# Side-chain swaps in an antibody against a bacterial cupin domain protein

The starting design is an antibody Fv sitting across a helix, a loop and neighbouring strands of a bacterial cupin domain-containing protein.

Target: MVIKELLEKLETSPIPVAGALHAGENFRVLVLAFKKGMILKEHKAHTPGKLTVVNGRVVYTEGEKKIPLSVYEHTDIPLGIPHTVEALEDSVCFLTQG

Starting design: VH: QVQLVQSGAEVKKPGASVKVSCKAFGYISGSDEAHWVRQAPGQGLEWVGWIHLFLSWTRYAQKFQGRVTMTRDTSISTAYMELSRLRSDDTAVYYCARFGFVGRKLRSSWGQGTMVTVSS VL: DIQMTQSPSSVSASVGDRVTIACQASQYIDDKLNWYQQRPGKAPQLLIYKASKLASGVPSRFSGSGSGTDFTLTINSLQPEDFATYYCQQVYEFPLTFGGGTKLEIK

Here is the predicted structure of the unmutated complex.
Amino acid sequence: MVIKELLEKLETSPIPVAGALHAGENFRVLVLAFKKGMILKEHKAHTPGKLTVVNGRVVYTEGEKKIPLSVYEHTDIPLGIPHTVEALEDSVCFLTQG
Amino acid sequence: QVQLVQSGAEVKKPGASVKVSCKAFGYISGSDEAHWVRQAPGQGLEWVGWIHLFLSWTRYAQKFQGRVTMTRDTSISTAYMELSRLRSDDTAVYYCARFGFVGRKLRSSWGQGTMVTVSS
Amino acid sequence: DIQMTQSPSSVSASVGDRVTIACQASQYIDDKLNWYQQRPGKAPQLLIYKASKLASGVPSRFSGSGSGTDFTLTINSLQPEDFATYYCQQVYEFPLTFGGGTKLEIK
Repeated sequence: MVIKELLEKLETSPIPVAGALHAGENFRVLVLAFKKGMILKEHKAHTPGKLTVVNGRVVYTEGEKKIPLSVYEHTDIPLGIPHTVEALEDSVCFLTQG
Repeated sequence: QVQLVQSGAEVKKPGASVKVSCKAFGYISGSDEAHWVRQAPGQGLEWVGWIHLFLSWTRYAQKFQGRVTMTRDTSISTAYMELSRLRSDDTAVYYCARFGFVGRKLRSSWGQGTMVTVSS
Repeated sequence: DIQMTQSPSSVSASVGDRVTIACQASQYIDDKLNWYQQRPGKAPQLLIYKASKLASGVPSRFSGSGSGTDFTLTINSLQPEDFATYYCQQVYEFPLTFGGGTKLEIK
């Protein structure tokens, strides 16, 4: 059970965890899990994607643009633009790419 | 069960670089990162760093920052560690390790180790 | 960096004995502690994670306890295959530092 295993891994991780929920040749669905206060450090996506909150609450930051996302809300992650994600609560997100 | 197979032993001179590979065979659920751990002869374990195999996130112990690079090639299920500007105190066995779940319990898988000898 | 201190550095024991090994962190790490076994000439293997949870395939004679800064690995009824070096590792914050190890030798 990928999500449950990832949540168990999160209990021993100092940073957010991610694992593959499903992947094909041209697409990938990753699960990201956060404890409250964890920050996915500024980085650039190498593939366009969509970040969707399944549980909890996060803030997506892209430059000066800050987008709070609660359960079932989403945002596009553009290719090559620096961004961060900060968890305001214990959170689970899907990152769809493809 | 995941089996990790590392590249063979290396003898290097001070100032050189070494690149160690770690190829995974098989599957274990939740094994999304690779760790590198070294052990100098007769000494304890030392964490070198870590890489996320899907997202290429890396973290390195401070003493290796600027000298170590961890990469991966998912098409051949292989993680790499490159250590540059080698010195004699880098002589060690370098292990790759991965962690995953069997049922609801964690399990580690380790490569056989790669001896890197740095001698003048 | 969080320093991990193991004691004793070595211990001699007989088959059937109960052995305890201590690990102390230089600061609070909650229960974010792993224990590893390393037999001579072999790679390490995970024994315990989250201070007290047995890794897959690990015999029940192994147990772990503690939280905060003080942790203990206990081996009940020592077997011949348990003569090895044992390491603790904190996984609370990077870098994920190991203790110095405790060598368990046959008496």

Binder residues are marked HC (heavy chain) or LC (light chain); unmarked residues are the target's. Numbering runs sequentially along each chain.

The first HC loop meets the helix at Glu5 and Lys9, while the second covers Ala18, Ala20, Leu30 and Leu40. LC lysines face Glu8 and Glu11, and LC Phe94 rests on Pro14 and Ile15. All structures and outcomes here are computed, not measured. Each round starts from the incumbent, the best design so far.

## HC D32N and LC L96E

Q: Might HC D32N with LC L96E make a weaker binder?

A: Yes, a weaker one is predicted. HC Asp32 forms a salt bridge with Lys9, and LC Leu96 grazes Pro14. The variant has no reliable pose. Losing the charge pair or putting a charge beside proline could each be responsible.

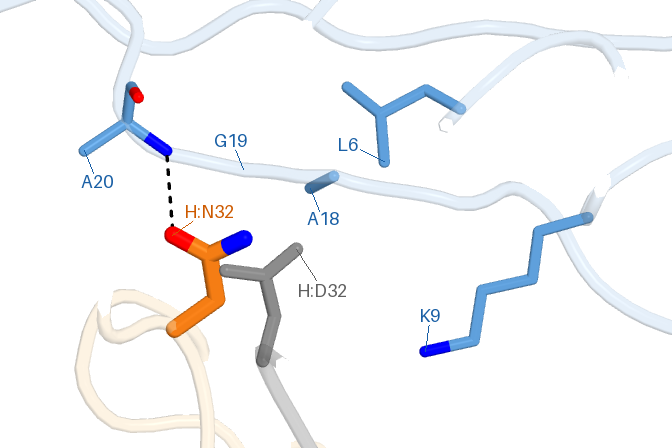
HC D32N, with the old side chain gray, the new one orange, and target Leu6, Lys9 and Ala18 to Ala20 blue. In every panel, a dashed line is a polar contact in that particular model; some don't hold up in repeat predictions, and the text doesn't count them.

## LC K50Q

Q: Which better describes LC K50Q: stronger than the incumbent, or weaker?

A: Weaker, by prediction. LC Lys50 pairs with Glu11 and lies against Thr12. No dependable pose emerges with glutamine, whose neutral amide presumably cannot replace that salt bridge.

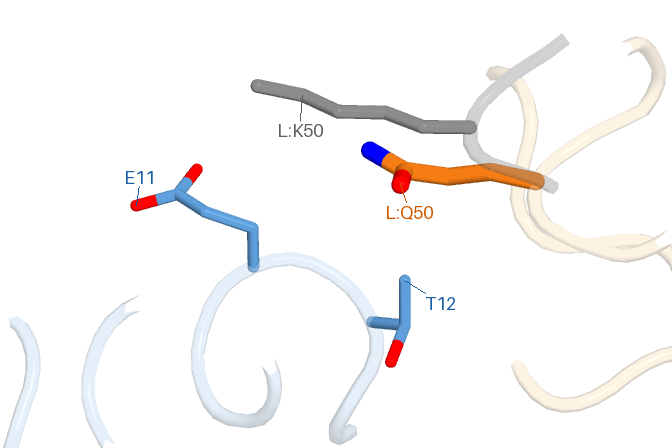
LC K50Q beside target Glu11 and Thr12.

## LC V91R and LC Y92K

Q: Could LC V91R with LC Y92K cost the binder some grip?

A: No, the predicted grip tightens, and both swaps carry forward. Both positions skim Pro14 before and after. LC position 91 keeps a faint contact with Thr12 and adds one with Ser13, while LC Lys32 stops leaning on Glu11. These small changes do not explain the gain.

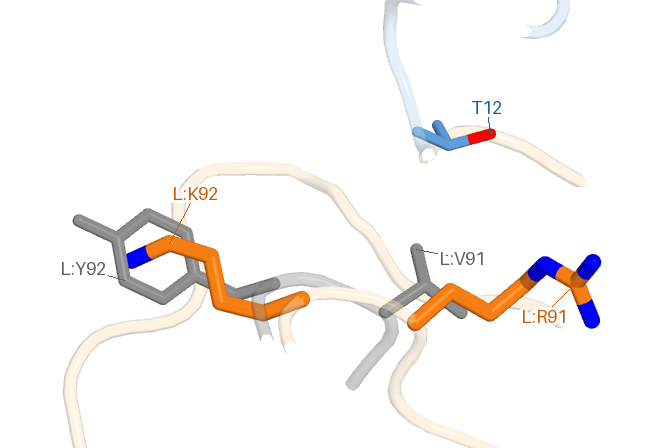
LC V91R and LC Y92K near target Thr12.

## HC F54M and LC F94M

Q: Would you expect HC F54M with LC F94M to weaken binding?

A: Yes, modelled binding weakens. The methionines keep the old partners: Ala20, Arg28 and Leu30 for HC position 54, Pro14 and Ile15 for LC position 94. HC Trp57 gains contact with His43, and LC Lys32 loses its packing against Thr12. Rigid rings may suit these patches better than flexible chains, though neither swap is tested alone.

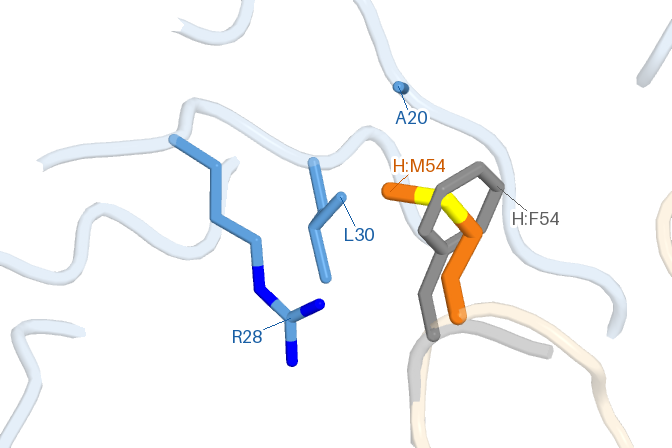
HC F54M among target Ala20, Arg28 and Leu30.

## HC L106I

Q: Is the HC L106I variant a stronger binder or a weaker one?

A: Neither; it is predicted to bind about equally, so the incumbent stays. Leucine only brushes Lys9 and isoleucine makes no lasting contact, suggesting little is at stake.

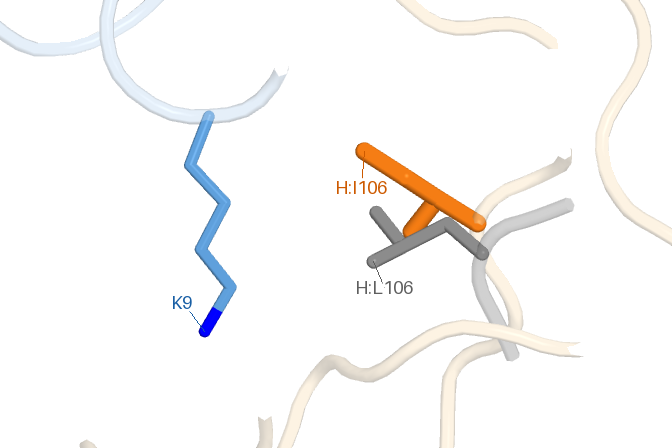
HC L106I near target Lys9.

## LC K50N

Q: Could LC K50N loosen the binder's hold?

A: Yes, the computed hold loosens greatly. The lysine that pairs with Glu11 is gone, and the pose is uncertain. With both neutral amides faring badly, positive charge and reach probably matter here.

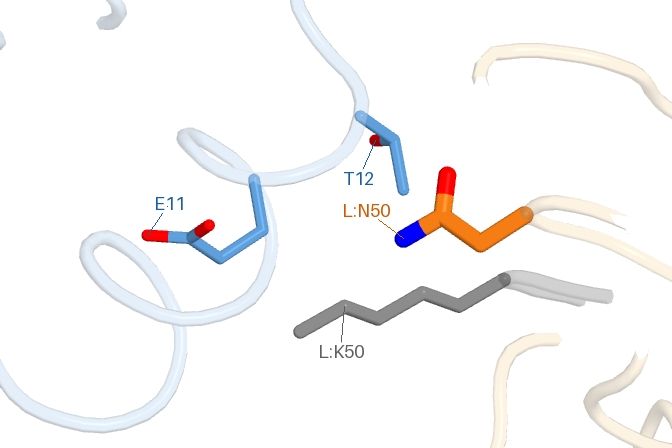
LC K50N beside target Glu11 and Thr12.

## HC S31R

Q: Can you tell whether HC S31R makes a weaker binder?

A: Yes, far weaker in prediction. HC Ser31 lightly touches Lys9, and the arginine variant has no trustworthy pose. A long cation may crowd this spot and repel the lysine.

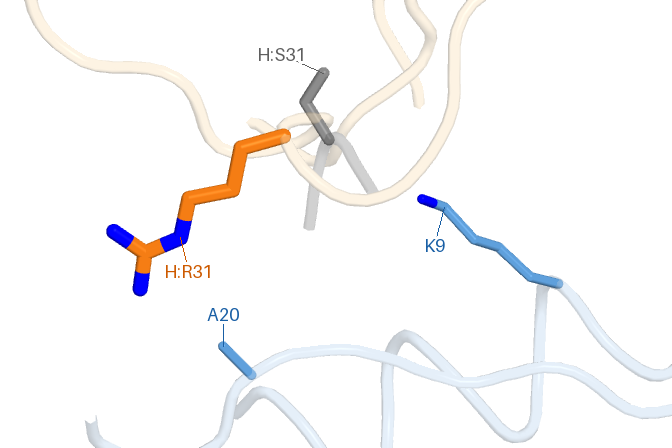
HC S31R near target Lys9 and Ala20.

## HC R59K

Q: Which fits HC R59K better: stronger binding or weaker?

A: Weaker binding is predicted. Arginine grazes Ile15 and Lys41, whereas lysine holds no steady contact; elsewhere, HC Asp32 gains packing against Ala18. Charge is unchanged, and such faint contacts leave the loss largely unexplained.

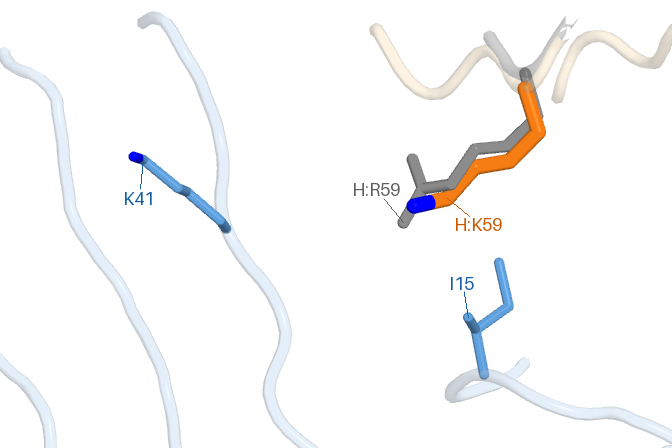
HC R59K near target Ile15 and Lys41.

## HC S56D

Q: Could HC S56D cost some grip?

A: No, the modelled grip tightens, and the swap joins the incumbent. Serine has no steady partner, but aspartate lies against His46 and hydrogen-bonds to it. HC Asp32 also settles against Ala18. A carboxylate is a good acceptor for histidine, which plausibly explains the gain.

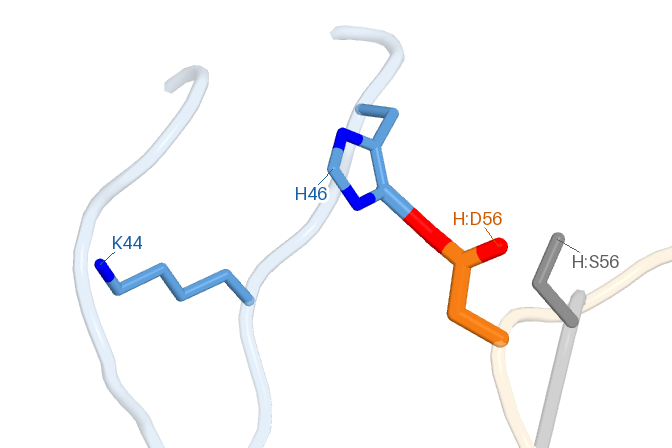
HC S56D beside target Lys44 and His46.

## HC G30S

Q: Might HC G30S make a weaker binder?

A: Not weaker; it is predicted to be stronger, and becomes the incumbent. Glycine's backbone bonds to Lys9, whereas serine rests on Ala20 and bonds to its backbone. The pose shifts, bringing HC Ser31 onto Glu5, Leu6 and Lys9. This network apparently outweighs losing the HC Glu33 salt bridge to Lys9 and HC Asp32's packing against Ala18 and Gly19.

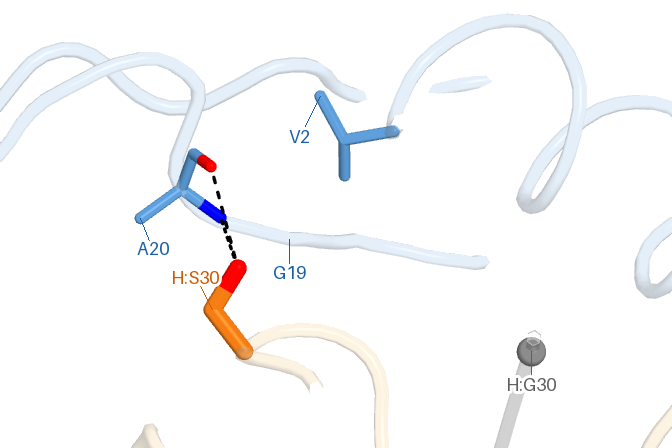
HC G30S near target Val2, Gly19 and Ala20, with the old binder laid onto the new pose.

## HC D32S

Q: Is HC D32S stronger than the incumbent, or weaker?

A: Much weaker, as computed. HC Asp32 pairs with Lys9 despite the like charge of nearby Glu5. Serine bonds to Ala18's backbone instead, and the shifted pose takes HC Ser30 off Ala20. HC Glu33 regains its bridge to Lys9, seemingly a poor substitute.

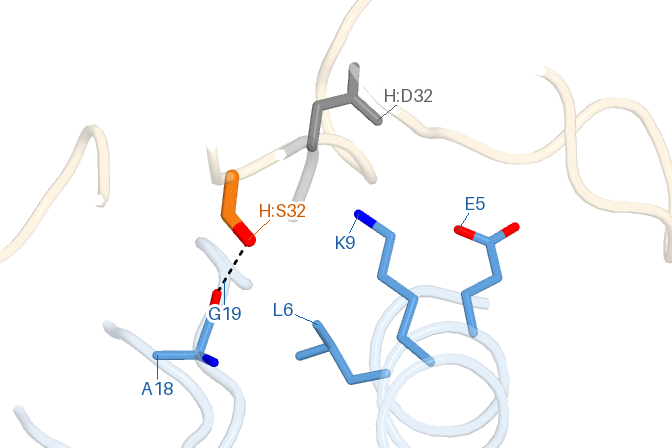
HC D32S among target Glu5, Leu6, Lys9, Ala18 and Gly19.

## HC S29Y

Q: Could HC S29Y loosen the grip?

A: Yes, the predicted grip loosens sharply. Serine hydrogen-bonds to Glu5; tyrosine merely skims Val2, Glu5 and Ala20. HC Ser30 trades Ala20 for Glu5, and HC Ser31 loses its Glu5 bond, so the swap seems to unsettle the loop.

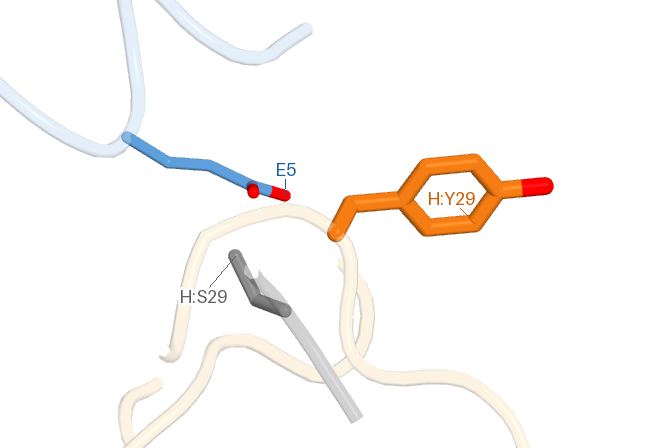
HC S29Y beside target Glu5.

## HC S31D and HC F101I

Q: Would HC S31D with HC F101I weaken binding?

A: Yes, weaker binding is expected. Aspartate loses serine's contacts with Glu5, Leu6 and Lys9, and the pose shifts. Isoleucine keeps phenylalanine's contacts with Glu8 and Lys9 and adds Glu5. Repulsion between the aspartate and Glu5 is plausible, but either swap could contribute.

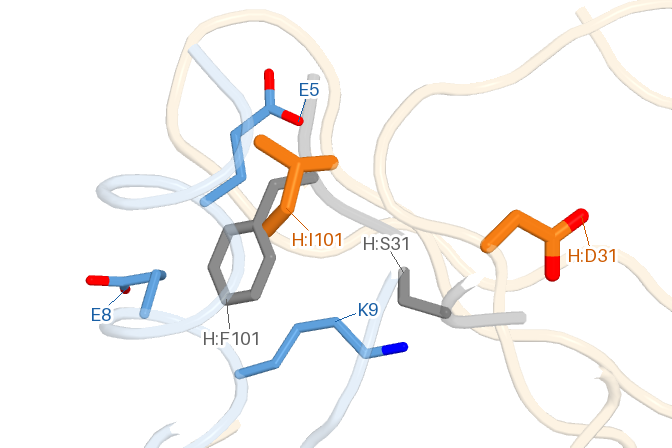
HC S31D and HC F101I near target Glu5, Glu8 and Lys9, with the old binder laid onto the new pose.

## LC R91W and LC F94Y

Q: Which describes LC R91W with LC F94Y: stronger or weaker?

A: Neither; predicted binding is about equal, and the incumbent stays. Tryptophan presses against Thr12 and Ser13 where arginine made only light contacts, but LC Lys50 loses its packing against Thr12. Tyrosine covers Pro14 and Ile15 as phenylalanine does. Gains and losses may cancel.

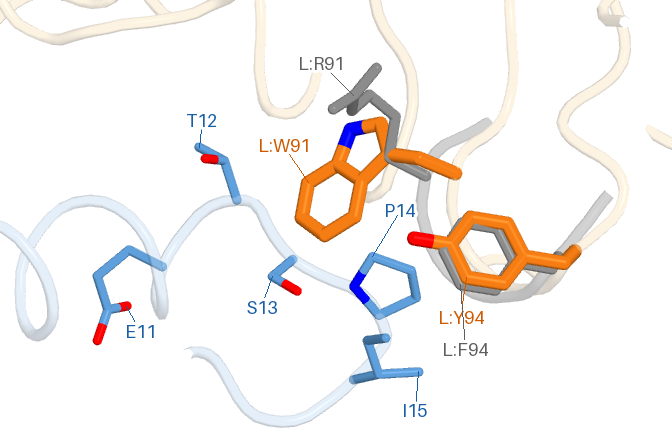
LC R91W and LC F94Y along target Glu11 to Ile15.

## HC S29N and LC F94Y

Q: Could HC S29N with LC F94Y cost some hold on the target?

A: Yes, the modelled hold is far looser. Asparagine loses serine's bond to Glu5, the pose moves, and HC Ser30 leaves Ala20. LC Tyr94 again keeps Pro14 and Ile15, making the HC swap the likelier cause, though it is not isolated.

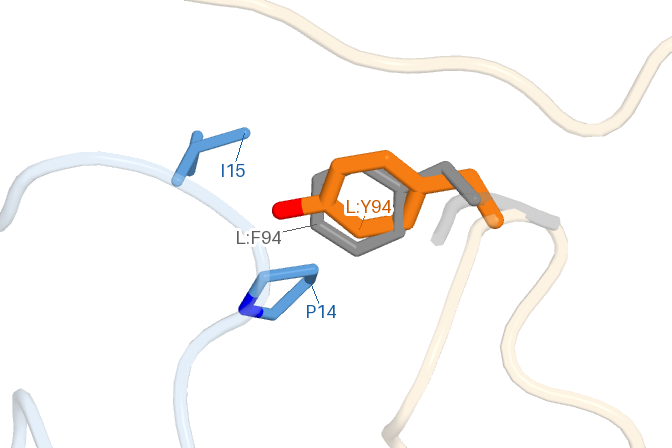
LC F94Y beside target Pro14 and Ile15.

## HC W50Y and HC R104Q

Q: Might HC W50Y with HC R104Q give a weaker binder?

A: Yes, the prediction is weaker. Tyrosine rests on Ile15 as tryptophan does, glutamine loses arginine's slight touch on Glu8, and HC Trp57 gains Leu32. The smaller ring or the lost charge near Glu8 could account for it.

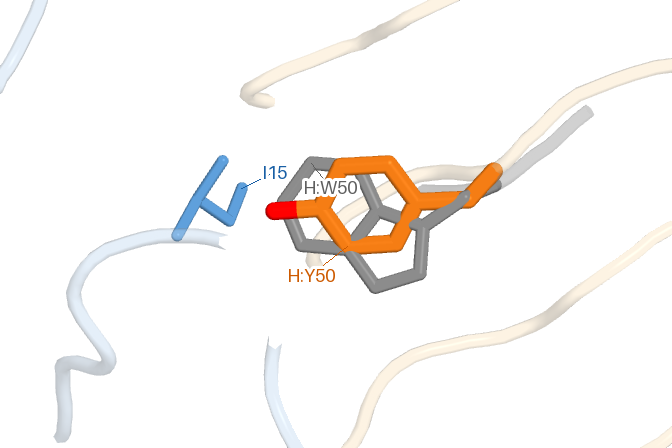
HC W50Y beside target Ile15.

## HC D32G

Q: Does HC D32G make a stronger binder or a weaker one?

A: A far weaker one is predicted. Glycine gives up the Lys9 salt bridge and only brushes Ala18. HC Ser29 loses its Glu5 bond and HC Ser30 leaves Ala20. New contacts, including a backbone bond from HC Phe99 to Lys9, apparently cannot replace the carboxylate.

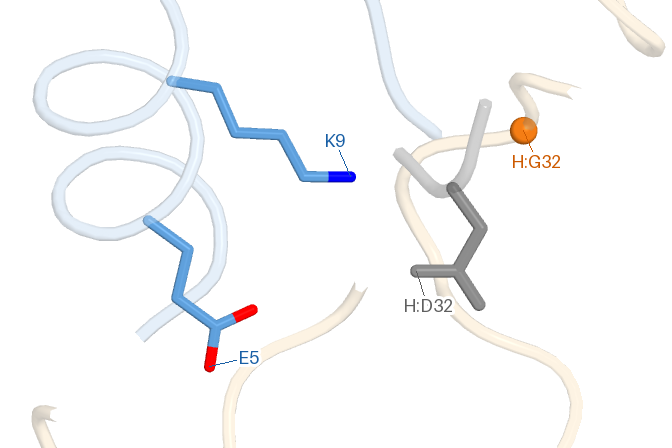
HC D32G near target Glu5 and Lys9.

## HC H52L

Q: Could HC H52L cost the binder some grip?

A: Yes, the computed grip loosens greatly. Histidine hydrogen-bonds to Ala18's backbone, while leucine can only lie against that residue. HC Ser31 and HC Asp32 also lose their polar links to Lys9, suggesting that histidine helps position the neighbouring loop.

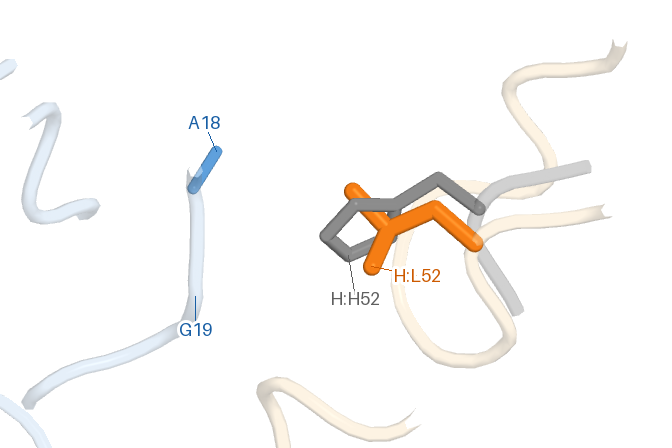
HC H52L beside target Ala18 and Gly19.

## The resulting design

The best design carries HC G30S, HC S56D, LC V91R and LC Y92K. It is predicted to bind far better than the start, with a confidently modelled interface.

Final design: VH: QVQLVQSGAEVKKPGASVKVSCKAFGYISSSDEAHWVRQAPGQGLEWVGWIHLFLDWTRYAQKFQGRVTMTRDTSISTAYMELSRLRSDDTAVYYCARFGFVGRKLRSSWGQGTMVTVSS VL: DIQMTQSPSSVSASVGDRVTIACQASQYIDDKLNWYQQRPGKAPQLLIYKASKLASGVPSRFSGSGSGTDFTLTINSLQPEDFATYYCQQRKEFPLTFGGGTKLEIK

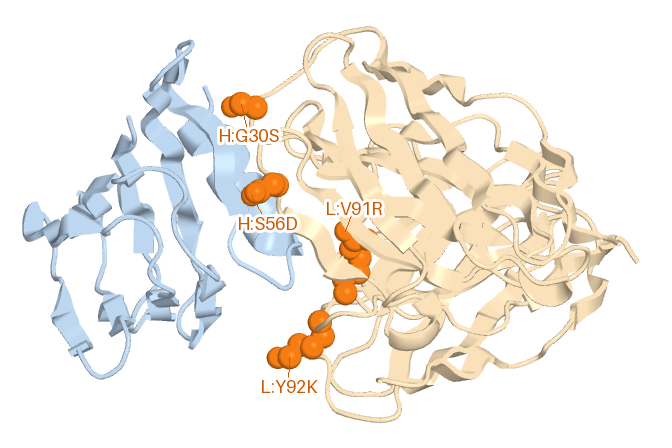
The whole final complex, with the target pale blue, the binder pale orange and side chains that differ from the start as orange spheres.

## What this target wants

The predictions favor serines at HC positions 29 to 31, bonding to Glu5, Lys9 and the Ala20 backbone. They also favor HC Asp32 opposite Lys9, HC His52 at the Ala18 backbone and LC Lys50 opposite Glu11.

Large hydrophobic side chains cover the nonpolar patches: HC Trp50 and LC Phe94 around Ile15, and HC Phe54, HC Leu55 and HC Trp57 over the strands. HC Asp56 is favored, although its His46 bond is not a steady feature of the final interface. So is the pairing of LC Arg91 with LC Lys92, for unclear reasons.

The predictions argue against neutralizing HC position 32 or LC position 50, enlarging HC Ser29 or HC Ser31, and trading the hydrogen bond of HC His52 for packing alone.